What a bacterial elongation factor-like domain asks of an antibody

The surface at stake is a mixed patch: two neighbouring strands, the short helical turn that follows one of them, and loops on either side. It offers aromatic and greasy side chains, exposed lysines, histidines, and stretches of open backbone. The target is a translation elongation factor-like protein from bacteria, and the binder is an antibody Fv, with one heavy-chain and one light-chain variable domain. Every structure and every verdict below is computed, a model's view of the interface and not a laboratory result.

Target sequence: MEIKVGTISHTYEKIGVAVVELIESLRVGDLIHISGHRSDLTQRVDSMQLEHQHVQAADRGQSVGLKVSGEVREHDIVYKIIEED

Starting antibody: VH: QVQLVQSGAEVKKPGASVKVSCKASGYIGPEALIHWVRQAPGQGLEWMGTIDLDIGWKNYAQKFQGRVSMTRDTSTSTVYMELSSLRYEDTAVYYCARLRDPDDDSSSWGTNVGLEYWGQGTLVTVSS VL: QSVLTQPASVSGSPGQSITISCTGTSSDKVNLDAISWYQQHPGKAPKLMIYEVSKRPSGVSSRFSGSKSGNTASLTISGLQAEDEADYYCFSSMSNLEMVFGGGTKLTVL

Modelled complex:
């Protein structure tokens, strides 16, 4: 099951970072799917950066920097994959 | 064509703060990441963090969180690094450095982290 | 201890080839595809010699080459010259948004 957690507002291609504007909570360790016209990427959230600091969790309304393992683009949708027991 | 010019040497006492400037000239482009790197006498290079000159996004090394602050002034194309609560071991040369501009050739995502442009370095001495 | 491990020193004679290693630990998520190498002479800022493992910036001699295998990146300097005597550092990013230099290698040309 996937729920939308945010959208990408900016990318740093050189260092492989995407800034995500959150509408739902996100935590280190969550499994995410980033999807767009030319993007289809699944990964764990290994770390998050909020306002220059490493954080373990972030909430709706916050902007977080994520290290992303493949090319993504502005306006791509970020989903959290919720595993079923 | 990109040049990074840093402020002059500083002498500070333990417990004080220092603010080093780095002015970029010849600067164009949207990924304007300026990194701060220091080198203690006889030691290796140490990454301290990065700041985007244009957008102001920042990423500090965990070791320096709580003591480092990076700011920018877009009107003068200048970034600043401030290190507070100085200790004797903070004596070092502080460099700013900018990432290489990508060629028109395809670069892989997240691999173009080479620091091509370096400031001349700023010696900060922490001494009683 | 740095997450990128380099030998403390290497040496070679003029005209020889030498290799400097830069090894990530198995517990770190260092991006070896992003490895860059820097030459630093005493009293000077570092100079970028290699980026993205094996690419040379304009103006860097073809005597400098880079490669990777497994968890190790390597800088190879062929046709050693006296002016190659310097400190050499590898650098890359990690999956946790940190960036890291190796500990550095002093190259001596005998």
């Amino acid at each position: 099951m996937e729920i939308k957690v945010g959208t990408i507002s900016h990318t740093y291609e050189k260092i492989g970072v995407a800034v995500v504007e959150l509408i739902e909570s996100l935590r280190v360790g969550d499994l995410i799917h980033i999807s767009g016209h030319r993007s289809d990427l699944t990964q764990r959230v290994d770390s998050m950066q909020l306002e220059h600091q490493h954080v373990q969790a972030a909430d709706r309304g916050q902007s977080v920097g994520l290290k992303v393992s493949g090319e993504v683009r502005e306006h791509d949708i970020v989903y959290k994959i919720i595993e079923e027991d | 064509q990109v040049q990074l010019v840093q402020s002059g040497a500083e002498v500070k006492k333990p417990g004080a703060s220092v603010k080093v400037s780095c002015k970029a000239s010849g600067y164009i482009g949207p990924e304007a990441l300026i990194h701060w790197v220091r080198q203690a006498p006889g030691q290796g290079l140490e990454w301290m963090g990065t700041i985007d000159l244009d957008i102001g996004w920042k990423n500090y090394a965990q070791k320096f969180q709580g003591r480092v602050s990076m700011t920018r002034d877009t009107s003068t194309s200048t970034v600043y690094m401030e290190l507070s609560s100085l200790r004797y071991e903070d004596t070092a040369v502080y460099y700013c450095a900018r990432l290489r501009d990508p060629d028109d050739d395809s670069s892989s995502w997240g691999t173009n982290v080479g620091l091509e442009y370096w400031g001349q370095g700023t010696l900060v001495t922490v001494s009683s | 201890q740095s997450v990128l491990t380099q030998p403390a020193s290497v040496s070679g004679s003029p005209g020889q080839s030498i290799t400097i290693s830069c090894t990530g630990t198995s517990s770190d998520k260092v991006n070896l595809d992003a490895i860059s190498w820097y030459q630093q002479h005493p009293g000077k800022a570092p100079k970028l010699m290699i980026y993205e493992v094996s690419k040379r910036p304009s103006g860097v001699s073809s005597r400098f080459s880079g490669s990777k295998s497994g968890n190790t990146a390597s800088l190879t300097i062929s046709g050693l010259q006296a002016e190659d005597e310097a400190d050499y550092y590898c650098f890359s990013s990690m999956s946790n948004l940190e960036m890291v230099f190796g500990g550095g290698t002093k190259l001596t040309v005998l």

Residues are numbered sequentially along each chain. In the starting model, heavy-chain Trp109 in CDR-H3 lies against target Thr11, Glu13, Gly16 and Gly70 to Val72, and its side chain hydrogen-bonds to the backbone of Val68 and Gly70. Next to it, heavy-chain Gly110, Thr111 and Asn112 pair backbone to backbone with target Glu13 and Lys14. Heavy-chain Trp57 covers target Tyr12, Ile15, Val17 and Gln49, while the light chain reaches Lys67, Ser47 and His54 through CDR-L3.

Each step below makes one or more mutations in the current lead, which is replaced only when a variant is predicted to do better.

Problem 1. Heavy-chain Ile55, in CDR-H2, rests on target His10. What does I55R do?

Solution. The predicted effect is neutral, and the starting design stays the current lead. Arg55 still lies against His10 and adds a hydrogen bond to it. The new polar contact may simply replace what the greasy isoleucine gave.

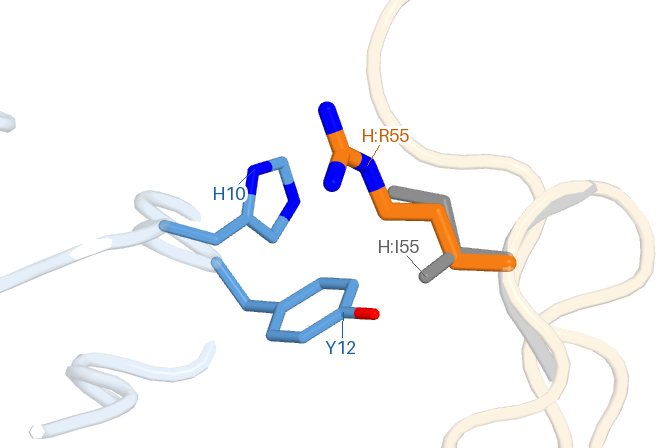
Heavy-chain I55R beside target His10 and Tyr12, with the old side chain in gray, the new one in orange and the target's residues in blue. Each close-up shows one of several predicted models, with close polar atoms joined by dashes; the discussion ignores those that don't recur across predictions.

Problem 2. Four mutations arrive together: W109Y, G110S and T111L in heavy-chain CDR-H3, and S95T in light-chain CDR-L3. Does the loop tolerate them?

Solution. The predicted effect is strongly negative; the lead is unchanged. The model no longer places the antibody with any confidence, so no new contacts can be read. Trp109 had the broadest contact in the loop, and tyrosine is a smaller aromatic, which may contribute. The four changes cannot be separated.

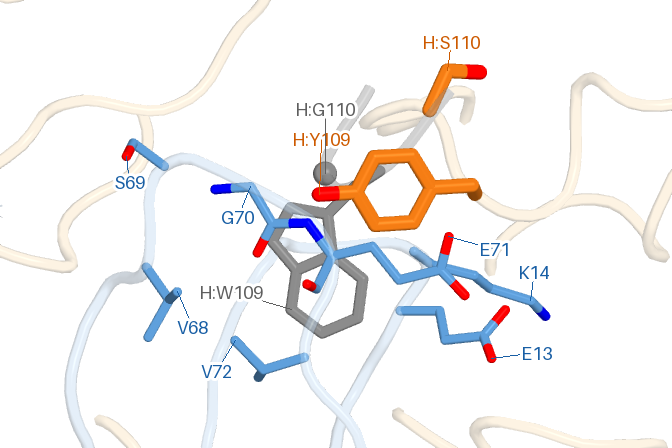
Heavy-chain W109Y and G110S, laid onto the earlier design's pose, near target Glu13, Lys14 and Val68 to Val72.

Problem 3. Light-chain Glu98, in CDR-L3, hydrogen-bonds to target His54. What if E98D shortens it while keeping the charge?

Solution. Neutral is the predicted effect, so the lead stays as it was. Asp98 makes the same hydrogen bond to His54, and the retained acid probably explains why so little changes.

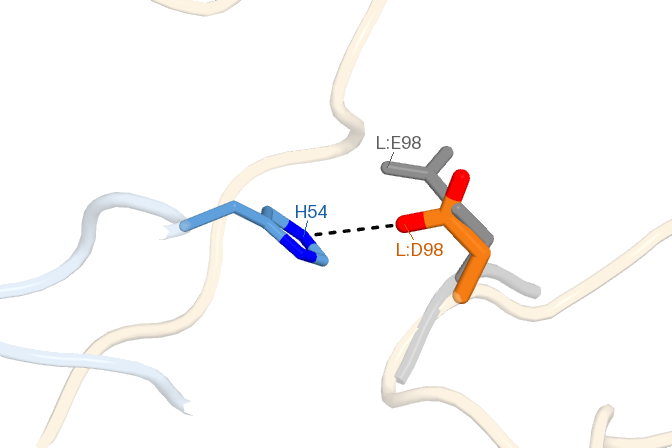
Light-chain E98D next to target His54.

Problem 4. The next set is heavy-chain L33I in CDR-H1, heavy-chain D101V and G110L in CDR-H3, and light-chain S95T. Leu33 touches target Tyr12 and Ile15, and Asp101 sits at the edge of Lys14. How does the set fare?

Solution. The predicted effect is strongly negative, and the lead holds. Once more the binding pose is lost. Leucine brings bulk to a position where glycine's backbone pairs with target Glu13, a plausible source of trouble, though the other three mutations may share the blame.

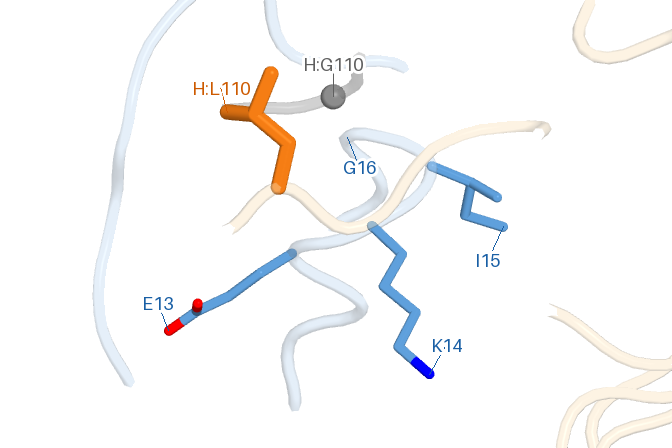
Heavy-chain G110L, laid onto the earlier design's pose, with target Glu13, Lys14, Ile15 and Gly16.

Problem 5. Now heavy-chain D101N stands alone, removing a negative charge near target Lys14. Does that charge matter?

Solution. Apparently not much: the predicted effect is neutral and the lead remains. Asn101, like Asp101, only grazes Lys14. The light-chain Met94 backbone hydrogen bond to Lys67 disappears from the model, without a visible cost. A residue this marginal likely has little charge effect to lose.

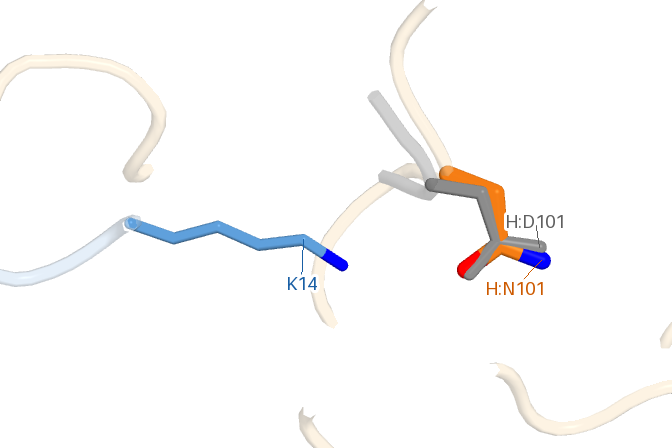
Heavy-chain D101N near target Lys14.

Problem 6. Back at heavy-chain position 55, I55W puts a large aromatic where isoleucine touches target His10. Is bigger better?

Solution. The predicted effect is positive, and this variant becomes the current lead. Trp55 keeps the contact with His10 and extends to target Val19. With only one mutation made, the gain belongs to it; the larger nonpolar surface is a likely reason.

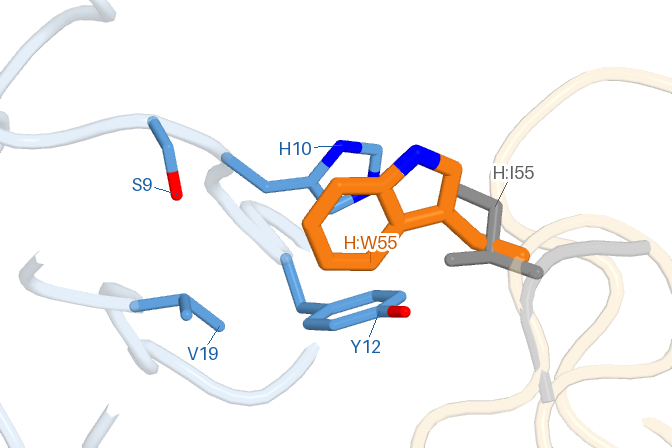
Heavy-chain I55W with target Ser9, His10, Tyr12 and Val19.

Problem 7. Four heavy-chain mutations follow: E31W in CDR-H1, and L99D, S108F and G110D in CDR-H3. Glu31 hydrogen-bonds to the backbone of target Glu13 and Lys14, Leu99 rests on Lys14, and Ser108 skims Glu13. What happens?

Solution. The predicted effect is strongly negative, so the Trp55 design stays in the lead. No trustworthy pose survives. G110D sets an acid beside target Glu13, where like charges should repel, but the group hides each mutation's share.

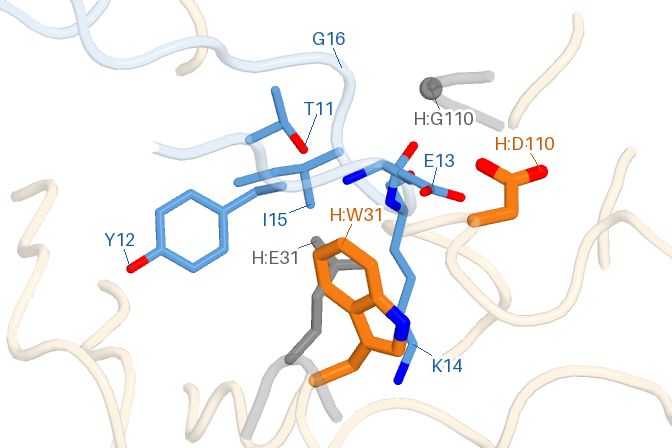
Heavy-chain E31W and G110D, laid onto the earlier design's pose, around target Thr11 to Gly16.

Problem 8. Heavy-chain D52L, in CDR-H2, replaces an acid that hydrogen-bonds to target Tyr12. It comes with G110R in CDR-H3. Can the interface absorb both?

Solution. It cannot, according to the model: the predicted effect is strongly negative and the lead is kept. The pose is again unreliable. Leucine cannot make Asp52's side-chain hydrogen bond, and arginine is far bulkier than glycine; either change, or both, could be responsible.

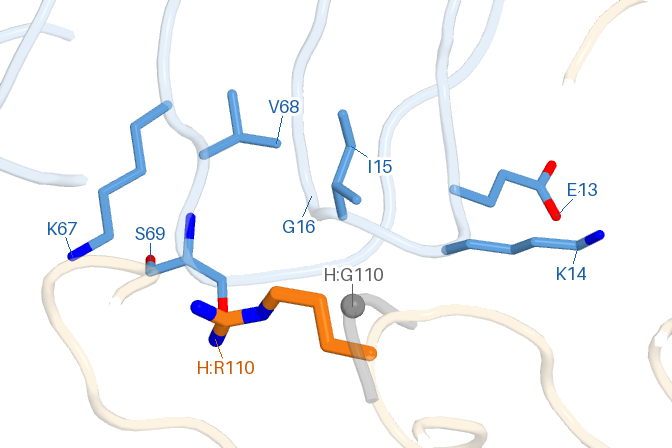
Heavy-chain G110R with target Glu13 to Gly16 and Lys67 to Ser69.

Problem 9. This step combines heavy-chain E31D, W55R and P102D with light-chain S93D. Pro102 rests on target Lys14, and light-chain Ser93 hydrogen-bonds to Lys67. Do three new aspartates and an arginine help?

Solution. The predicted effect is positive, and all four mutations carry forward in a new current lead. Light-chain Asp93 forms a salt bridge with Lys67, a natural match of opposite charges and perhaps part of the gain. Elsewhere contacts shrink: Asp31 bonds to His10 and touches Tyr12 but leaves Glu13 and Lys14, Arg55 keeps His10 but not Val19, and Asp102 only grazes Lys14. No single mutation can claim the credit.

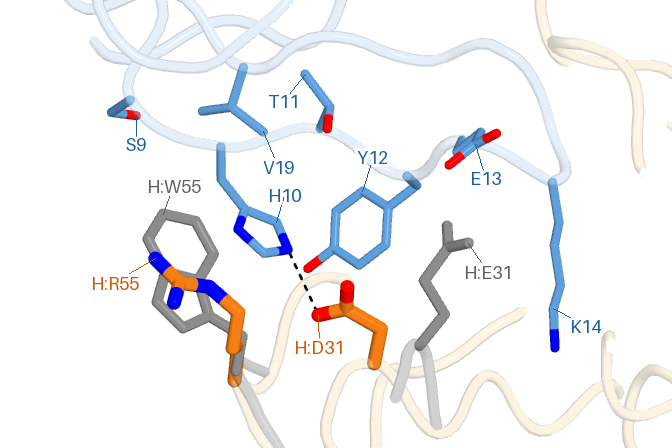
Heavy-chain E31D and W55R with target Ser9 to Lys14 and Val19.

Problem 10. Two tryptophans are replaced at once, by heavy-chain W57L and W109M, alongside heavy-chain K58Y and light-chain S95H. Lys58 and light-chain Ser95 give backbone hydrogen bonds to target Gln49 and Ser47. Will the pose hold?

Solution. The predicted effect is strongly negative, leaving the lead in place. The antibody's placement becomes uncertain. Leucine and methionine are greasy but not aromatic, and neither can hydrogen-bond through its side chain as these tryptophans do. That loss may matter, though the test doesn't isolate it.

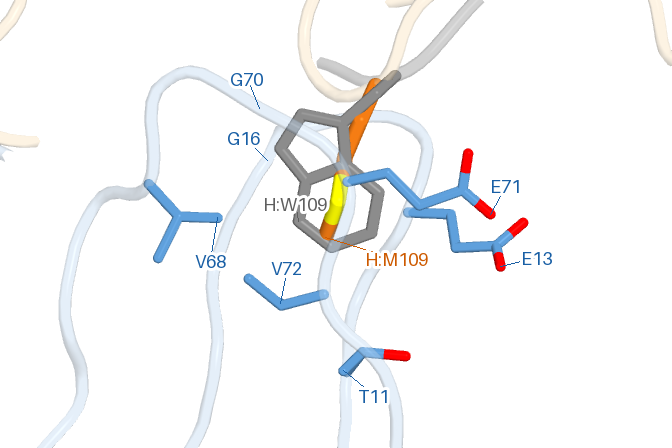
Heavy-chain W109M with target Thr11, Glu13, Gly16, Val68 and Gly70 to Val72.

Problem 11. Heavy-chain D101E lengthens an acid near target Lys14, while light-chain D93L removes the one bridged to Lys67. Which way does the pair go?

Solution. Neither way: the predicted effect is neutral, and the lead stands. Leu93 swaps the salt bridge for contact with Ile15 and Lys67, and that greasy contact may offset the lost charge pair. Glu101 still only skims Lys14. Nearby, contacts with Gln49 pass from heavy-chain Trp57 and Lys58 to Asn59.

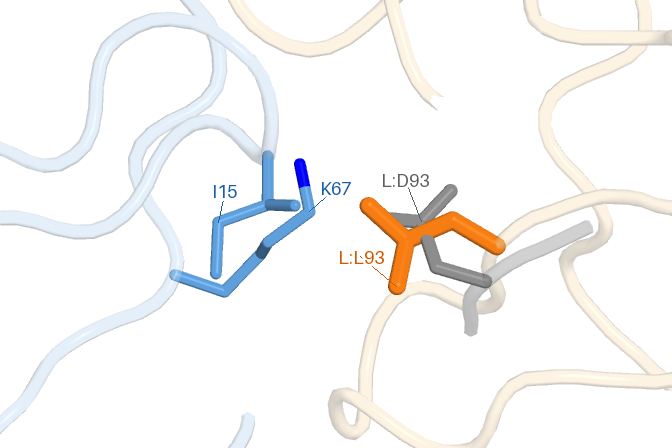
Light-chain D93L with target Ile15 and Lys67.

Problem 12. Heavy-chain N59W adds a tryptophan in CDR-H2, at the fringe of target Gln49, His52 and His54. With it come heavy-chain T111E and N112Q, and light-chain L97N. Does more aromatic surface pay?

Solution. Here the predicted effect is negative, and the lead is retained. Trp59 gains Tyr12, Ile15 and Gln49, but Trp57 gives up Ile15 and Gln49 and turns toward Val19, Val64 and Gly65. The large newcomer probably crowds its neighbour. Glu111 and Gln112 keep their backbone pairing with Lys14, while light-chain Asn97 loses Gln49 and holds Lys67.

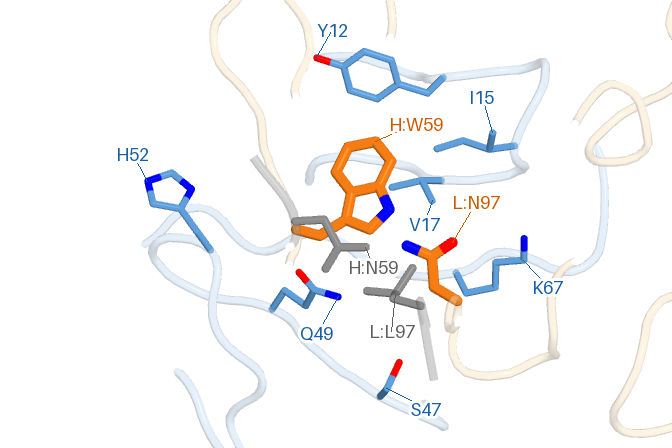
Light-chain L97N and heavy-chain N59W with target Tyr12, Ile15, Val17, Ser47, Gln49, His52 and Lys67.

Problem 13. Three neighbours in CDR-H3 change together, through heavy-chain G110S, T111P and V113F, with light-chain E98D. Val113 touches target Ile15. Can the loop keep its grip?

Solution. Only partly; the predicted effect is negative and the lead does not move. Ser110 still makes a backbone hydrogen bond to Glu13, but Pro111 loses the one to Lys14, and Trp109 loses its bonds to Val68 and Gly70. Proline lacks the backbone hydrogen that other residues can donate, a likely factor. Phe113 moves from Ile15 to Lys14.

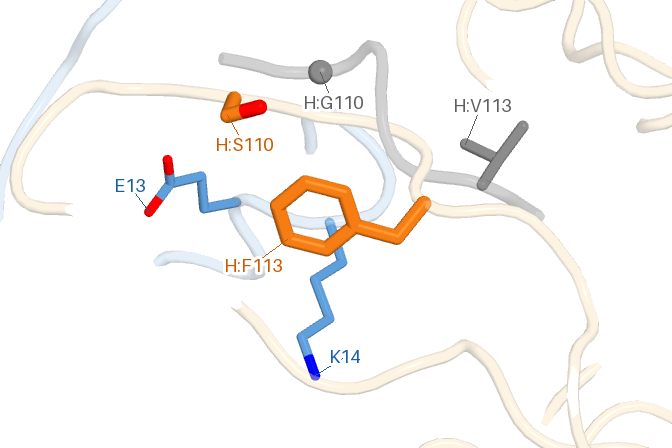
Heavy-chain G110S and V113F near target Glu13 and Lys14, with the old binder laid onto the new pose.

Problem 14. Heavy-chain R55Y and V113I are both modest swaps, one over target His10 and one over Ile15. Is there anything to gain?

Solution. The predicted effect is neutral, and the lead keeps Arg55 and Val113. Tyr55 still lies on His10 and Ile113 still lies on Ile15. Similar contacts plausibly give a similar result.

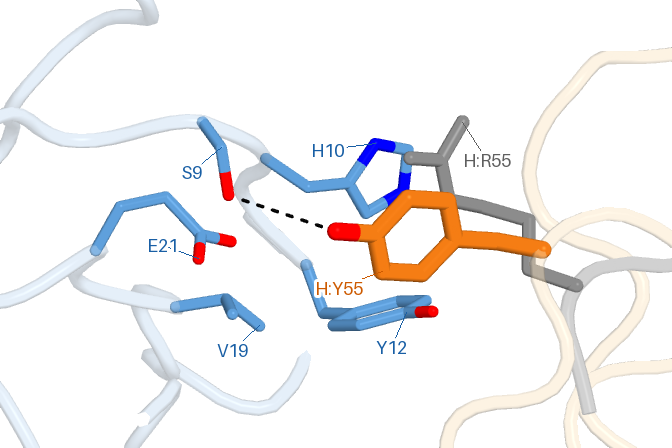
Heavy-chain R55Y with target Ser9, His10, Tyr12, Val19 and Glu21.

Problem 15. Heavy-chain L99S and N112G both trim side chains that rest on target Lys14. Does the interface suffer?

Solution. On the contrary, the predicted effect is positive, and the pair enters the lead. Ser99 hydrogen-bonds to Lys14, and Gly112 keeps the backbone pairing without the side-chain contact. Heavy-chain Asp102 now forms a salt bridge with Lys14, perhaps because the smaller neighbours leave it room. Contacts from Leu33 and Val113 to Ile15 are lost, so the gain is not simply more packing, and the two mutations remain unseparated.

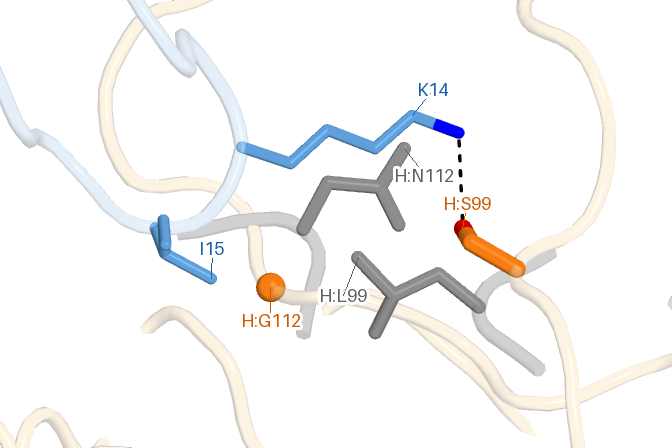
Heavy-chain L99S and N112G with target Lys14 and Ile15.

The overall best design is this one. It carries heavy-chain E31D, I55R, L99S, P102D and N112G, plus light-chain S93D, and its predicted improvement over the start is large.

Final antibody: VH: QVQLVQSGAEVKKPGASVKVSCKASGYIGPDALIHWVRQAPGQGLEWMGTIDLDRGWKNYAQKFQGRVSMTRDTSTSTVYMELSSLRYEDTAVYYCARSRDDDDDSSSWGTGVGLEYWGQGTLVTVSS VL: QSVLTQPASVSGSPGQSITISCTGTSSDKVNLDAISWYQQHPGKAPKLMIYEVSKRPSGVSSRFSGSKSGNTASLTISGLQAEDEADYYCFSDMSNLEMVFGGGTKLTVL

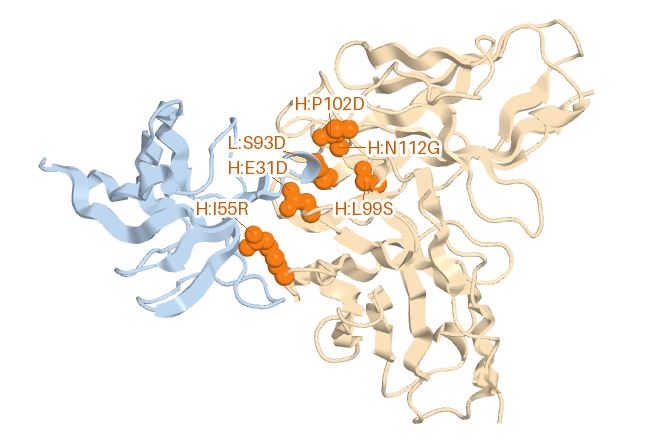
The whole final complex, with the target in pale blue, the antibody in pale orange and the side chains that differ from the start as orange spheres.

What does this target want from a binder? The predictions favor a large aromatic at heavy-chain 109, where tryptophan fills the surface between Thr11 and Val72; both replacements sat in failing groups. They favor an unbroken backbone pairing of heavy-chain 110 to 112 with Glu13 and Lys14. Glycine looks safest at 110, since every set that changed it fared worse, though never alone. Proline at 111 is best avoided.

Around Lys14, small polar or acidic side chains at heavy-chain 99 and 102 appear in the best design, although L99D failed in company. For Lys67, an acid at light-chain 93 is a sensible match, but leucine was tolerated. Over His10, heavy-chain 55 accepts several types; tryptophan alone helped an early design, and arginine serves in the best one. It seems prudent to keep heavy-chain Asp52 and Trp57 for Tyr12 and its surroundings, and to avoid crowding Trp57 with a bulky residue at 59. These last cautions come from grouped mutations, so they are leads to test, not rules.